# Fitting a nanobody to a mixed hydrophobic and charged surface

This site on a Bacillales phosphoglycolate phosphatase mixes aromatic and aliphatic side chains with lysines, carboxylates and exposed loop backbone. The chemical problem is to cover the greasy parts without leaving polar groups stripped of water and short of partners.

Target sequence: MNILWDFDGTLFNTYPAYTDILYEVLGSRVSKEEILSHLKISFTHAVKHFGIDEEQVQRILAKEQDLHPANTPPFPYVENILKFSDINVIMTHKPRKEVVYILDYYGWMKYFKEIVAGDDGYPKKPDPSSYIYLHNKYGVDLVIGDREIDIMPAKVIGIKTCLFQNNTPGADMYLTTYEDFFKNLIEV

Starting nanobody (VHH): QVQLVESGGGMVQPGGSLRLSCAASGFIISEHTMHWVRRAPGKGPEWVSTIHPVGGRISYADSVEGRFTISRDNAKNTLYLQMNSLKPEDTALYYCAKVDINRGSRLYFYWGQGTQVTVSS

Backbone model:
């Protein structure tokens, strides 16, 4: 089985750290729950919605660059799925340097055949170009992400979809925890 | 038709060894990724080990790494699990498995009937 993974909120539990940074920069005037919901749409959307100015954006980006990988840990049990899989690939809007920094810290570079990062010049999700590239090269069987935007390109090209910690209708498979991955396979 | 038949289970003391076998028919085992999965009493399926097609990697769950060895005999179309340094927590029904990714929108395991491993003093 060949799996295409999103990074943030899917492989690595990064959103708590990002939410805390925005909460600090916004001076605690907006709840963490509200910040998270808009961050899960996109960073650009959150900037516009909260009226975050350019100085604040630079402070946020600087704080994100200073995050230690121990503060953005992998989700429990996901490593067992990486070991189970034949091929794992990543497609993310995250810059390559940040992806590699986290993966190298955990010793997880070995699990991924290829990484398509945010600075690789592909159009952003839901444009299917990066997914088509990875699918043509590796034969992707399953896409796992935490947002609807992660699965939309897979649906366009007929790849099976999984939503992690997101109950929005439209995926083939749903997971609250990766420990349940093998329970969701149908016995023949 | 795909069929998988597990054997070699039994009762063994802690620290003992067993070798499980899985006879495959209806497909060529060396052309497919094969898995060992176990089901402990009152628990769901737990992944144990994977062997990829020739030239592919072998992987283990952390709980069994260094104690279990997955292998195959292509001439006999048979998968093996050598289990050493067995612990009471290894007590389970053991299955060999093949994932079918070509069936509709869902993912399927093909499983055998399983072979019981019981580790107790």
């Amino acid at each position: 089985m060949n799996i295409l993974w999103d990074f943030d909120g899917t492989l690595f539990n990064t959103y708590p750290a990002y939410t805390d940074i925005l909460y600090e920069v916004l001076g605690s005037r907006v709840s963490k729950e509200e910040i998270l919901s808009h961050l899960k749409i996109s960073f650009t959307h959150a900037v516009k919605h909260f009226g975050i100015d350019e100085e604040q954006v630079q402070r946020i980006l600087a704080k994100e660059q200073d995050l230690h990988p121990a503060n953005t840990p992998p989700f429990p049990y996901v490593e067992n799925i990486l070991k189970f899989s034949d091929i794992n690939v990543i497609m993310t809007h995250k810059p390559r340097k940040e992806v590699v920094y986290i993966l190298d810290y955990y010793g997880w570079m070995k699990y991924f055949k290829e990484i398509v990062a945010g600075d690789d010049g592909y159009p952003k999700k839901p444009d299917p170009s990066s997914y088509i590239y990875l699918h043509n090269k590796y034969g992707v069987d399953l896409v796992i992400g935490d947002r609807e935007i992660d699965i939309m390109p897979a649906k366009v090209i007929g790849i099976k979809t999984c939503l992690f910690q997101n109950n929005t209708p439209g995926a083939d498979m749903y997971l609250t925890t990766y420990e349940d991955f093998f329970k969701n396979l149908i016995e023949v | 038709q795909v069929q998988l038949v597990e054997s070699g289970g039994g009762m063994v003391q802690p620290g003992g060894s067993l070798r499980l076998s899985c006879a495959a028919s209806g497909f060529i085992i060396s052309e497919h990724t094969m898995h060992w999965v176990r089901r402990a009493p009152g628990k769901g399926p737990e992944w144990v080990s994977t062997i990829h097609p020739v030239g592919g990697r072998i992987s283990y769950a952390d709980s069994v790494e260094g104690r279990f060895t997955i292998s195959r005999d292509n001439a006999k179309n048979t998968l093996y699990l050598q289990m050493n340094s067995l612990k009471p927590e290894d007590t389970a029904l053991y299955y060999c498995a093949k994932v079918d990714i070509n069936r509709g929108s869902r993912l399927y395991f093909y499983w055998g009937q399983g072979t019981q491993v019981t580790v107790s003093s």

Numbering is sequential along each chain and follows no antibody scheme. All structures and binding effects here are computational predictions that only experiments could confirm. Every mutation was in the binder, and each variant was compared with the reference, meaning the best design up to that point.

## 1. R57H and G104E

Arg57 in CDR2 hydrogen-bonded to the backbone of target Ser85 and Asp86, while the backbone of CDR3 Gly104 bonded to target Lys160. The modelled interface deteriorated sharply. No reliable binding pose emerged, so the contacts could not show which mutation was responsible.

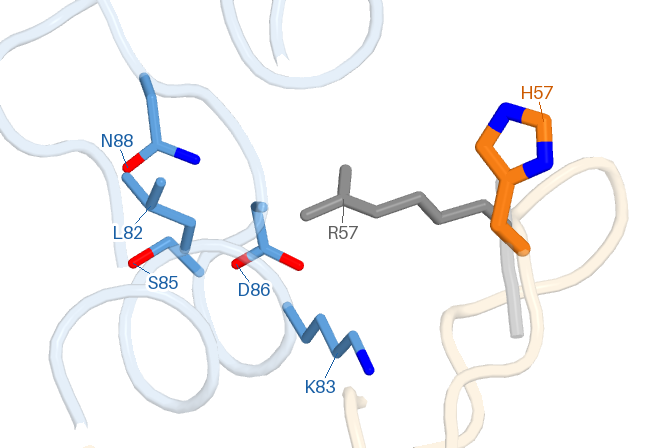
R57H near target Leu82, Lys83, Ser85 and Asp86, with the old side chain gray, the new one orange and target residues blue. Throughout, dashed lines are the polar contacts of just the one model drawn; the discussion ignores those that don't recur across predictions.

## 2. T50Y and R106P

Thr50 in CDR2 grazed target Lys83 and Phe84, and Arg106 in CDR3 rested against target Ile186. This pair was predicted to be severely damaging, and the nanobody could not be placed with confidence. Tyrosine may have crowded the interface, or proline may have distorted the loop.

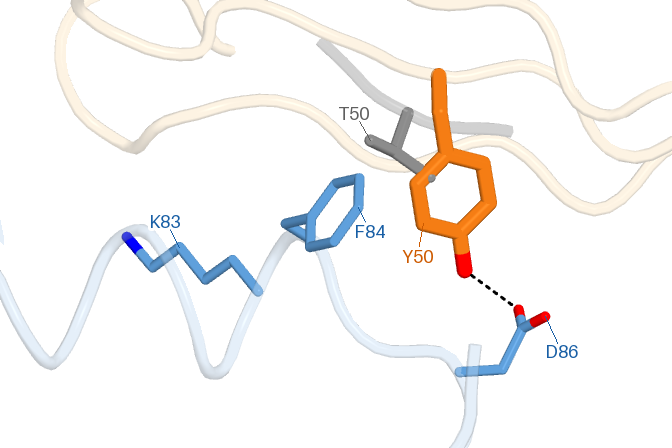
T50Y beside target Lys83, Phe84 and Asp86.

## 3. R57S and R103E

Arg57 bonded to the target backbone at Ser85 and Asp86, whereas CDR3 Arg103 only brushed target Lys160 and Val188. The change was computed to be unfavorable. Neither new residue kept a steady contact, and binder Arg39 lost its salt bridge to target Glu187. Serine was probably too short to replace Arg57, though R103E may have contributed.

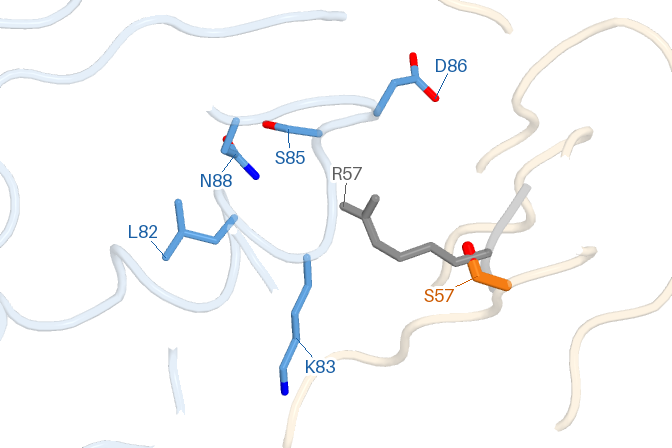
R57S with target Leu82, Lys83, Ser85 and Asp86.

## 4. T50Q and F109R

Thr50 lay at the edge of contact with target Lys83 and Phe84. CDR3 Phe109 nestled against target Phe84, Phe182 and Leu185, and paired its backbone with the target's C-terminal tail. The mutations were predicted to be very harmful, leaving no trustworthy pose. Putting a charge into that hydrophobic cluster is a plausible cause, but it was not tested alone.

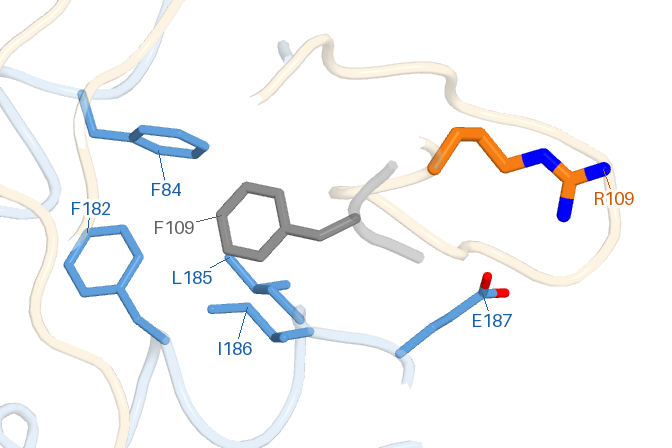
F109R among target Phe84, Phe182, Leu185 and Ile186.

## 5. T33S and S59T

CDR1 Thr33 touched and hydrogen-bonded to target Asp86, while CDR2 Ser59 lay against target Lys83 and bonded to its backbone. The modelled interface improved, and this variant became the reference. Both hydrogen bonds survived, although Ser33 no longer packed against Asp86. In effect, one position lost a methyl group and the other gained one; the contacts do not explain the benefit.

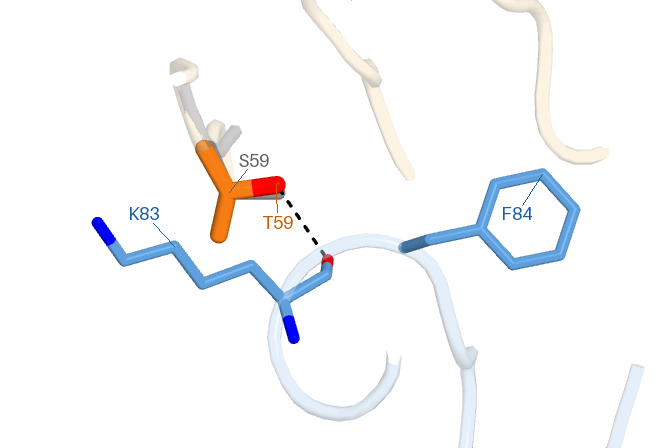
S59T next to target Lys83 and Phe84.

## 6. I101K

Ile101 in CDR3 made a backbone hydrogen bond to target Lys160. Lysine was predicted to be advantageous and was carried forward. It made only glancing contact with target Met1, Asn2, Asp86 and Asp141, while binder Val99 gained packing against Met1. A positive charge may suit the neighboring aspartates, although no salt bridge appeared in this model.

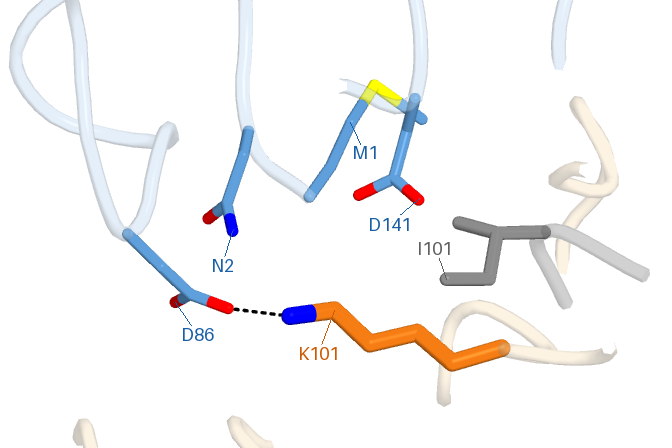
I101K near target Met1, Asn2, Asp86 and Asp141, with the old binder overlaid on the new pose.

## 7. S33T and L107H

Ser33 hydrogen-bonded to target Asp86, and CDR3 Leu107 sat against target Met1, Leu142 and Lys160. The combination was computed to be strongly unfavorable. Thr33 kept the bond, but His107 merely skimmed target Val188, and binder Phe109 lost contact with target Phe182. Since threonine had served at position 33 originally, the more polar histidine is the likelier culprit.

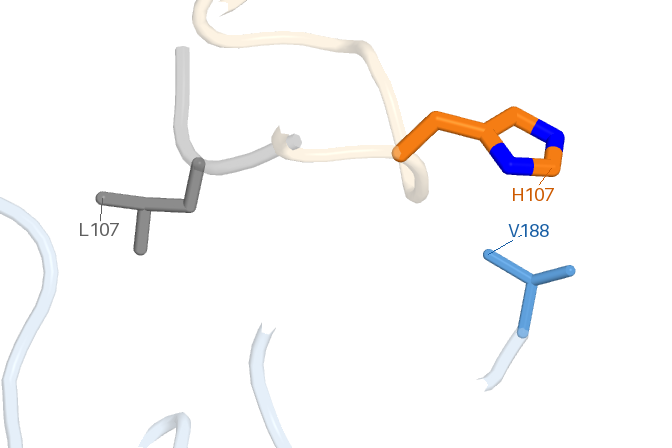
L107H and target Val188, with the old binder overlaid on the new pose.

## 8. I28T and Y108K

CDR1 Ile28 had no persistent target contact, and CDR3 Tyr108 leaned on target Glu187 in the current reference. These mutations were predicted to be harmless but offered no clear gain, so neither was kept. Thr28 remained out of contact and Lys108 just reached target Leu185, suggesting that neither original side chain was essential.

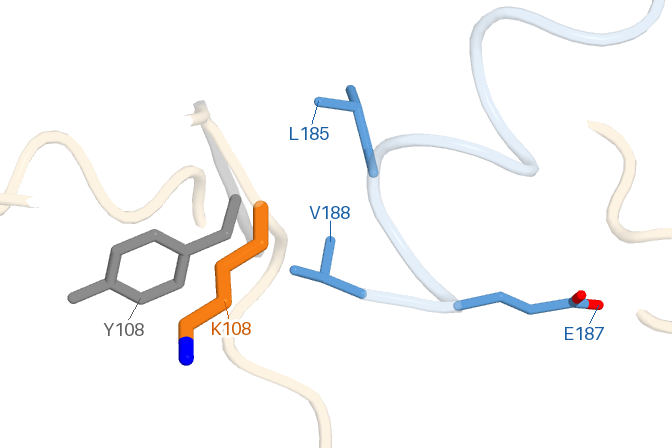
Y108K beside target Leu185, Glu187 and Val188.

## 9. S105I and L107D

In CDR3, Ser105 lightly touched target Lys160, while Leu107 covered target Met1, Leu142 and Lys160. A large deterioration of the modelled interface followed. Ile105 found target Asp172 and Leu185, but Asp107 gave up leucine's contacts, and binder Val99 and Phe109 both lost hydrophobic packing. A carboxylate is costly to bury, which probably unsettled the loop.

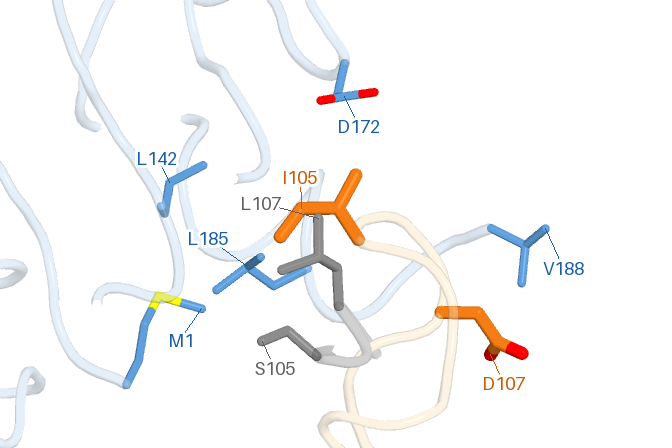
L107D and S105I with target Met1, Leu142, Asp172 and Leu185, the old binder overlaid on the new pose.

## 10. T50L

Thr50 made only marginal contact with target Phe84. Leucine here was predicted to be highly damaging. It brushed target residues Lys83 through Asp86, while binder Trp47, Val99 and Phe109 lost contact with target Asn80, Met1 and Phe182, respectively. Position 50 may have little room for a larger side chain, which would also fit the tyrosine and glutamine variants.

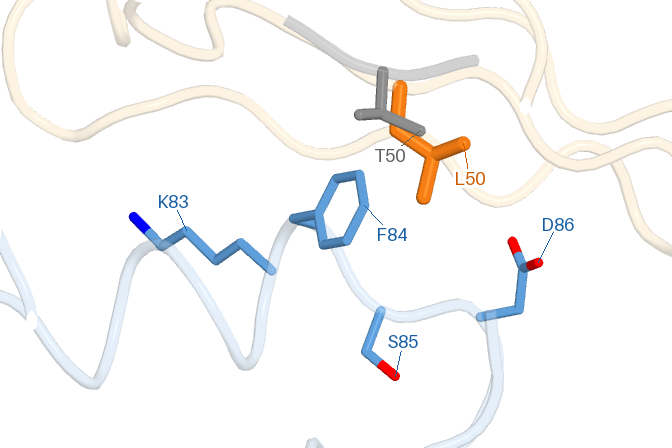
T50L alongside target Lys83, Phe84, Ser85 and Asp86.

## 11. T59D and L107D

Thr59 hydrogen-bonded to the backbone of target Lys83, and Leu107 packed against target Met1, Leu142 and Lys160. The variant was computed to be very unfavorable. Asp59 still touched Lys83 but lost the bond, and Asp107 scarcely reached target Val188. Binder Phe109 again separated from target Phe182, a recurring pattern that points toward the polar replacement of Leu107.

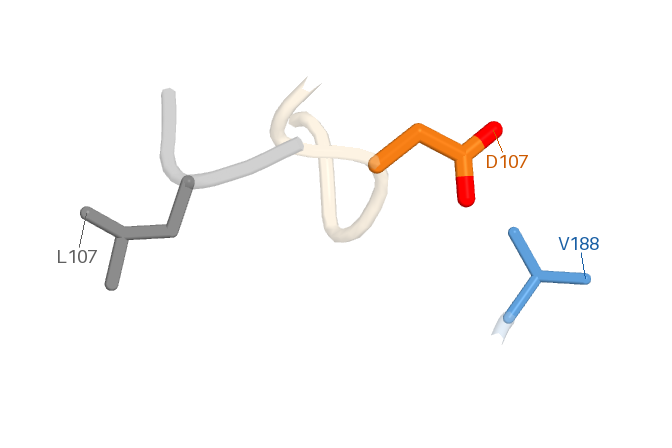
L107D and target Val188, with the old binder overlaid on the new pose.

## 12. S33V and R57Q

Ser33 bonded to target Asp86, and Arg57 to the backbone of target Ser85 and Asp86. Replacing both was predicted to be markedly harmful. Val33 touched Asp86 but had no hydroxyl to offer, and Gln57 made no lasting contact. Losing hydrogen bonds to this target loop probably mattered, though the two effects cannot be separated.

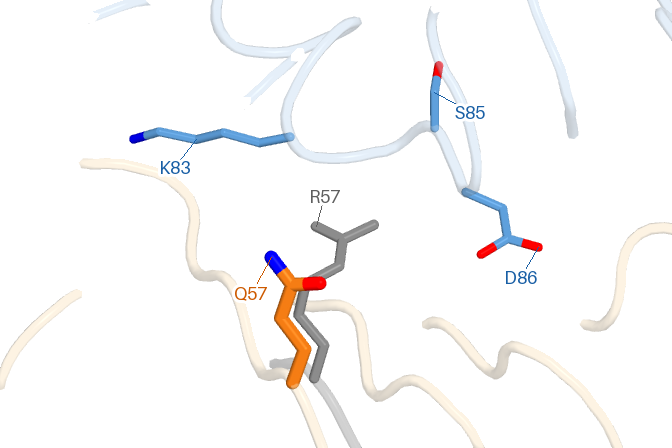
R57Q near target Lys83, Ser85 and Asp86.

## 13. Y108W

Tyr108 rested on target Glu187. Tryptophan was predicted to be tolerated, with no clear benefit, and the reference stayed unchanged. The larger ring kept the same partner, and binder Gly104 regained its backbone bond to target Lys160. Together with the lysine variant, this suggests a permissive position.

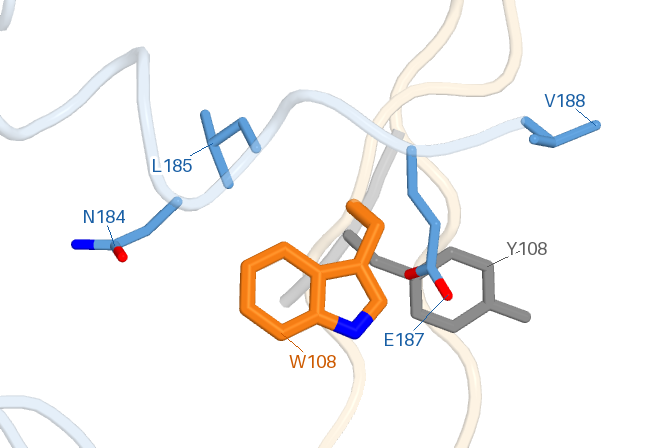
Y108W beside target Asn184, Leu185, Glu187 and Val188.

## 14. T59E

Thr59 lay against target Lys83 and bonded to its backbone. Glutamate was computed to be roughly neutral and was not adopted. It kept the packing but lost the hydrogen bond, so that bond appears dispensable, or was perhaps offset by placing a negative charge near the lysine.

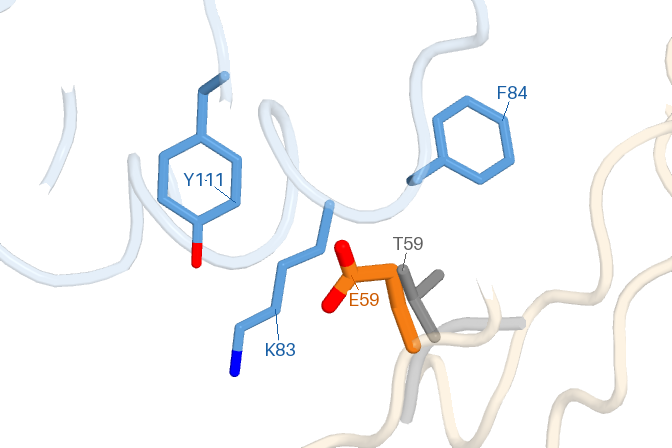
T59E with target Lys83, Phe84 and Tyr111.

## 15. S105R and L107I

Ser105 grazed target Lys160, and Leu107 contacted target Met1, Leu142 and Lys160. The modelled interface improved, and both mutations entered the reference.

Arg105 formed a salt bridge with target Asp172, bonded to the backbone of target Ile159 and lay along Lys160. Ile107 packed against target Met1, Asp141, Lys160 and Leu185, and binder Arg103 gained a salt bridge to target Glu187. Arginine plausibly added polar anchoring while isoleucine preserved hydrophobic cover, but neither was tested alone.

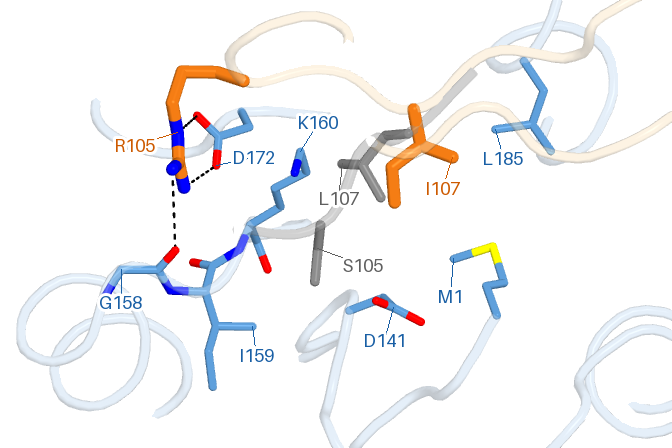
L107I and S105R among target Met1, Asp141, Ile159, Lys160, Asp172 and Leu185.

## 16. H35F and V99Y

CDR1 His35 touched target Phe84, and CDR3 Val99 touched target Met1 and Phe84. The pair was predicted to be strongly damaging. Both new rings kept those partners, and Tyr99 added hydrogen bonds to target Asp86 and the Met1 backbone. However, binder Lys101, Arg103 and Arg105 each lost an interaction, so the extra bulk may have displaced CDR3.

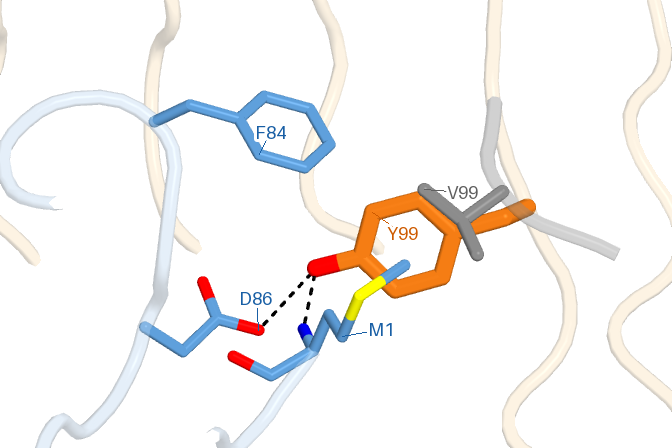
V99Y beside target Met1, Phe84 and Asp86.

## 17. V99P

Val99 packed against target Met1 and Phe84. With proline, the modelled interface deteriorated greatly. Pro99 had no stable target contact, binder Lys101 lost its backbone bond to target Lys160, and binder Arg103 lost its salt bridge. Proline's constrained backbone probably reshaped the base of CDR3.

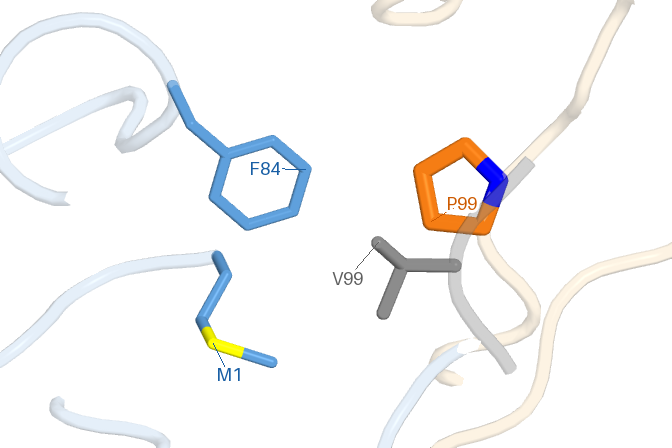
V99P next to target Met1 and Phe84.

## What this target wants from a binder

The best design was variant 15, carrying T33S, S59T, I101K, S105R and L107I. Its interface was modelled with confidence and computed to be far more favorable than the starting one.

Final sequence: QVQLVESGGGMVQPGGSLRLSCAASGFIISEHSMHWVRRAPGKGPEWVSTIHPVGGRITYADSVEGRFTISRDNAKNTLYLQMNSLKPEDTALYYCAKVDKNRGRRIYFYWGQGTQVTVSS

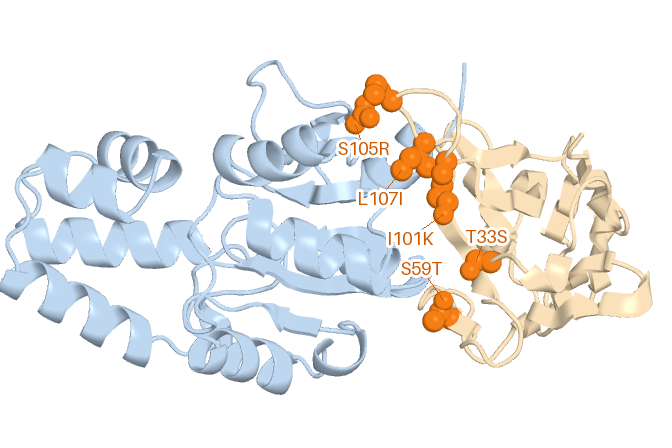
The final complex, with the target pale blue, the binder pale orange and side chains that differ from the start as orange spheres.

The predictions favor a hydrophobic center, with binder His35, Trp47, Val99 and Phe109 gathered around target Phe84, and leucine or isoleucine at binder position 107 against target Met1 and Lys160.

Around that center, they favor hydrogen-bond donors and well-placed positive charges. Binder Ser33 and His52 engaged target Asp86, while Arg57 reached the adjoining target backbone. In the final model, binder Lys101, Arg103 and Arg105 paired with target Asp141, Glu187 and Asp172, respectively. Binder positions 28, 59 and 108 appeared to allow some variation.

The clearest things to avoid are a larger side chain at position 50 and proline at 99. Paired mutations also argue against polar residues at 107, a charge at 109, shortening Arg57, and enlarging positions 35 and 99 together. Here, a new local contact was a poor guide to predicted binding unless the surrounding interface held together too.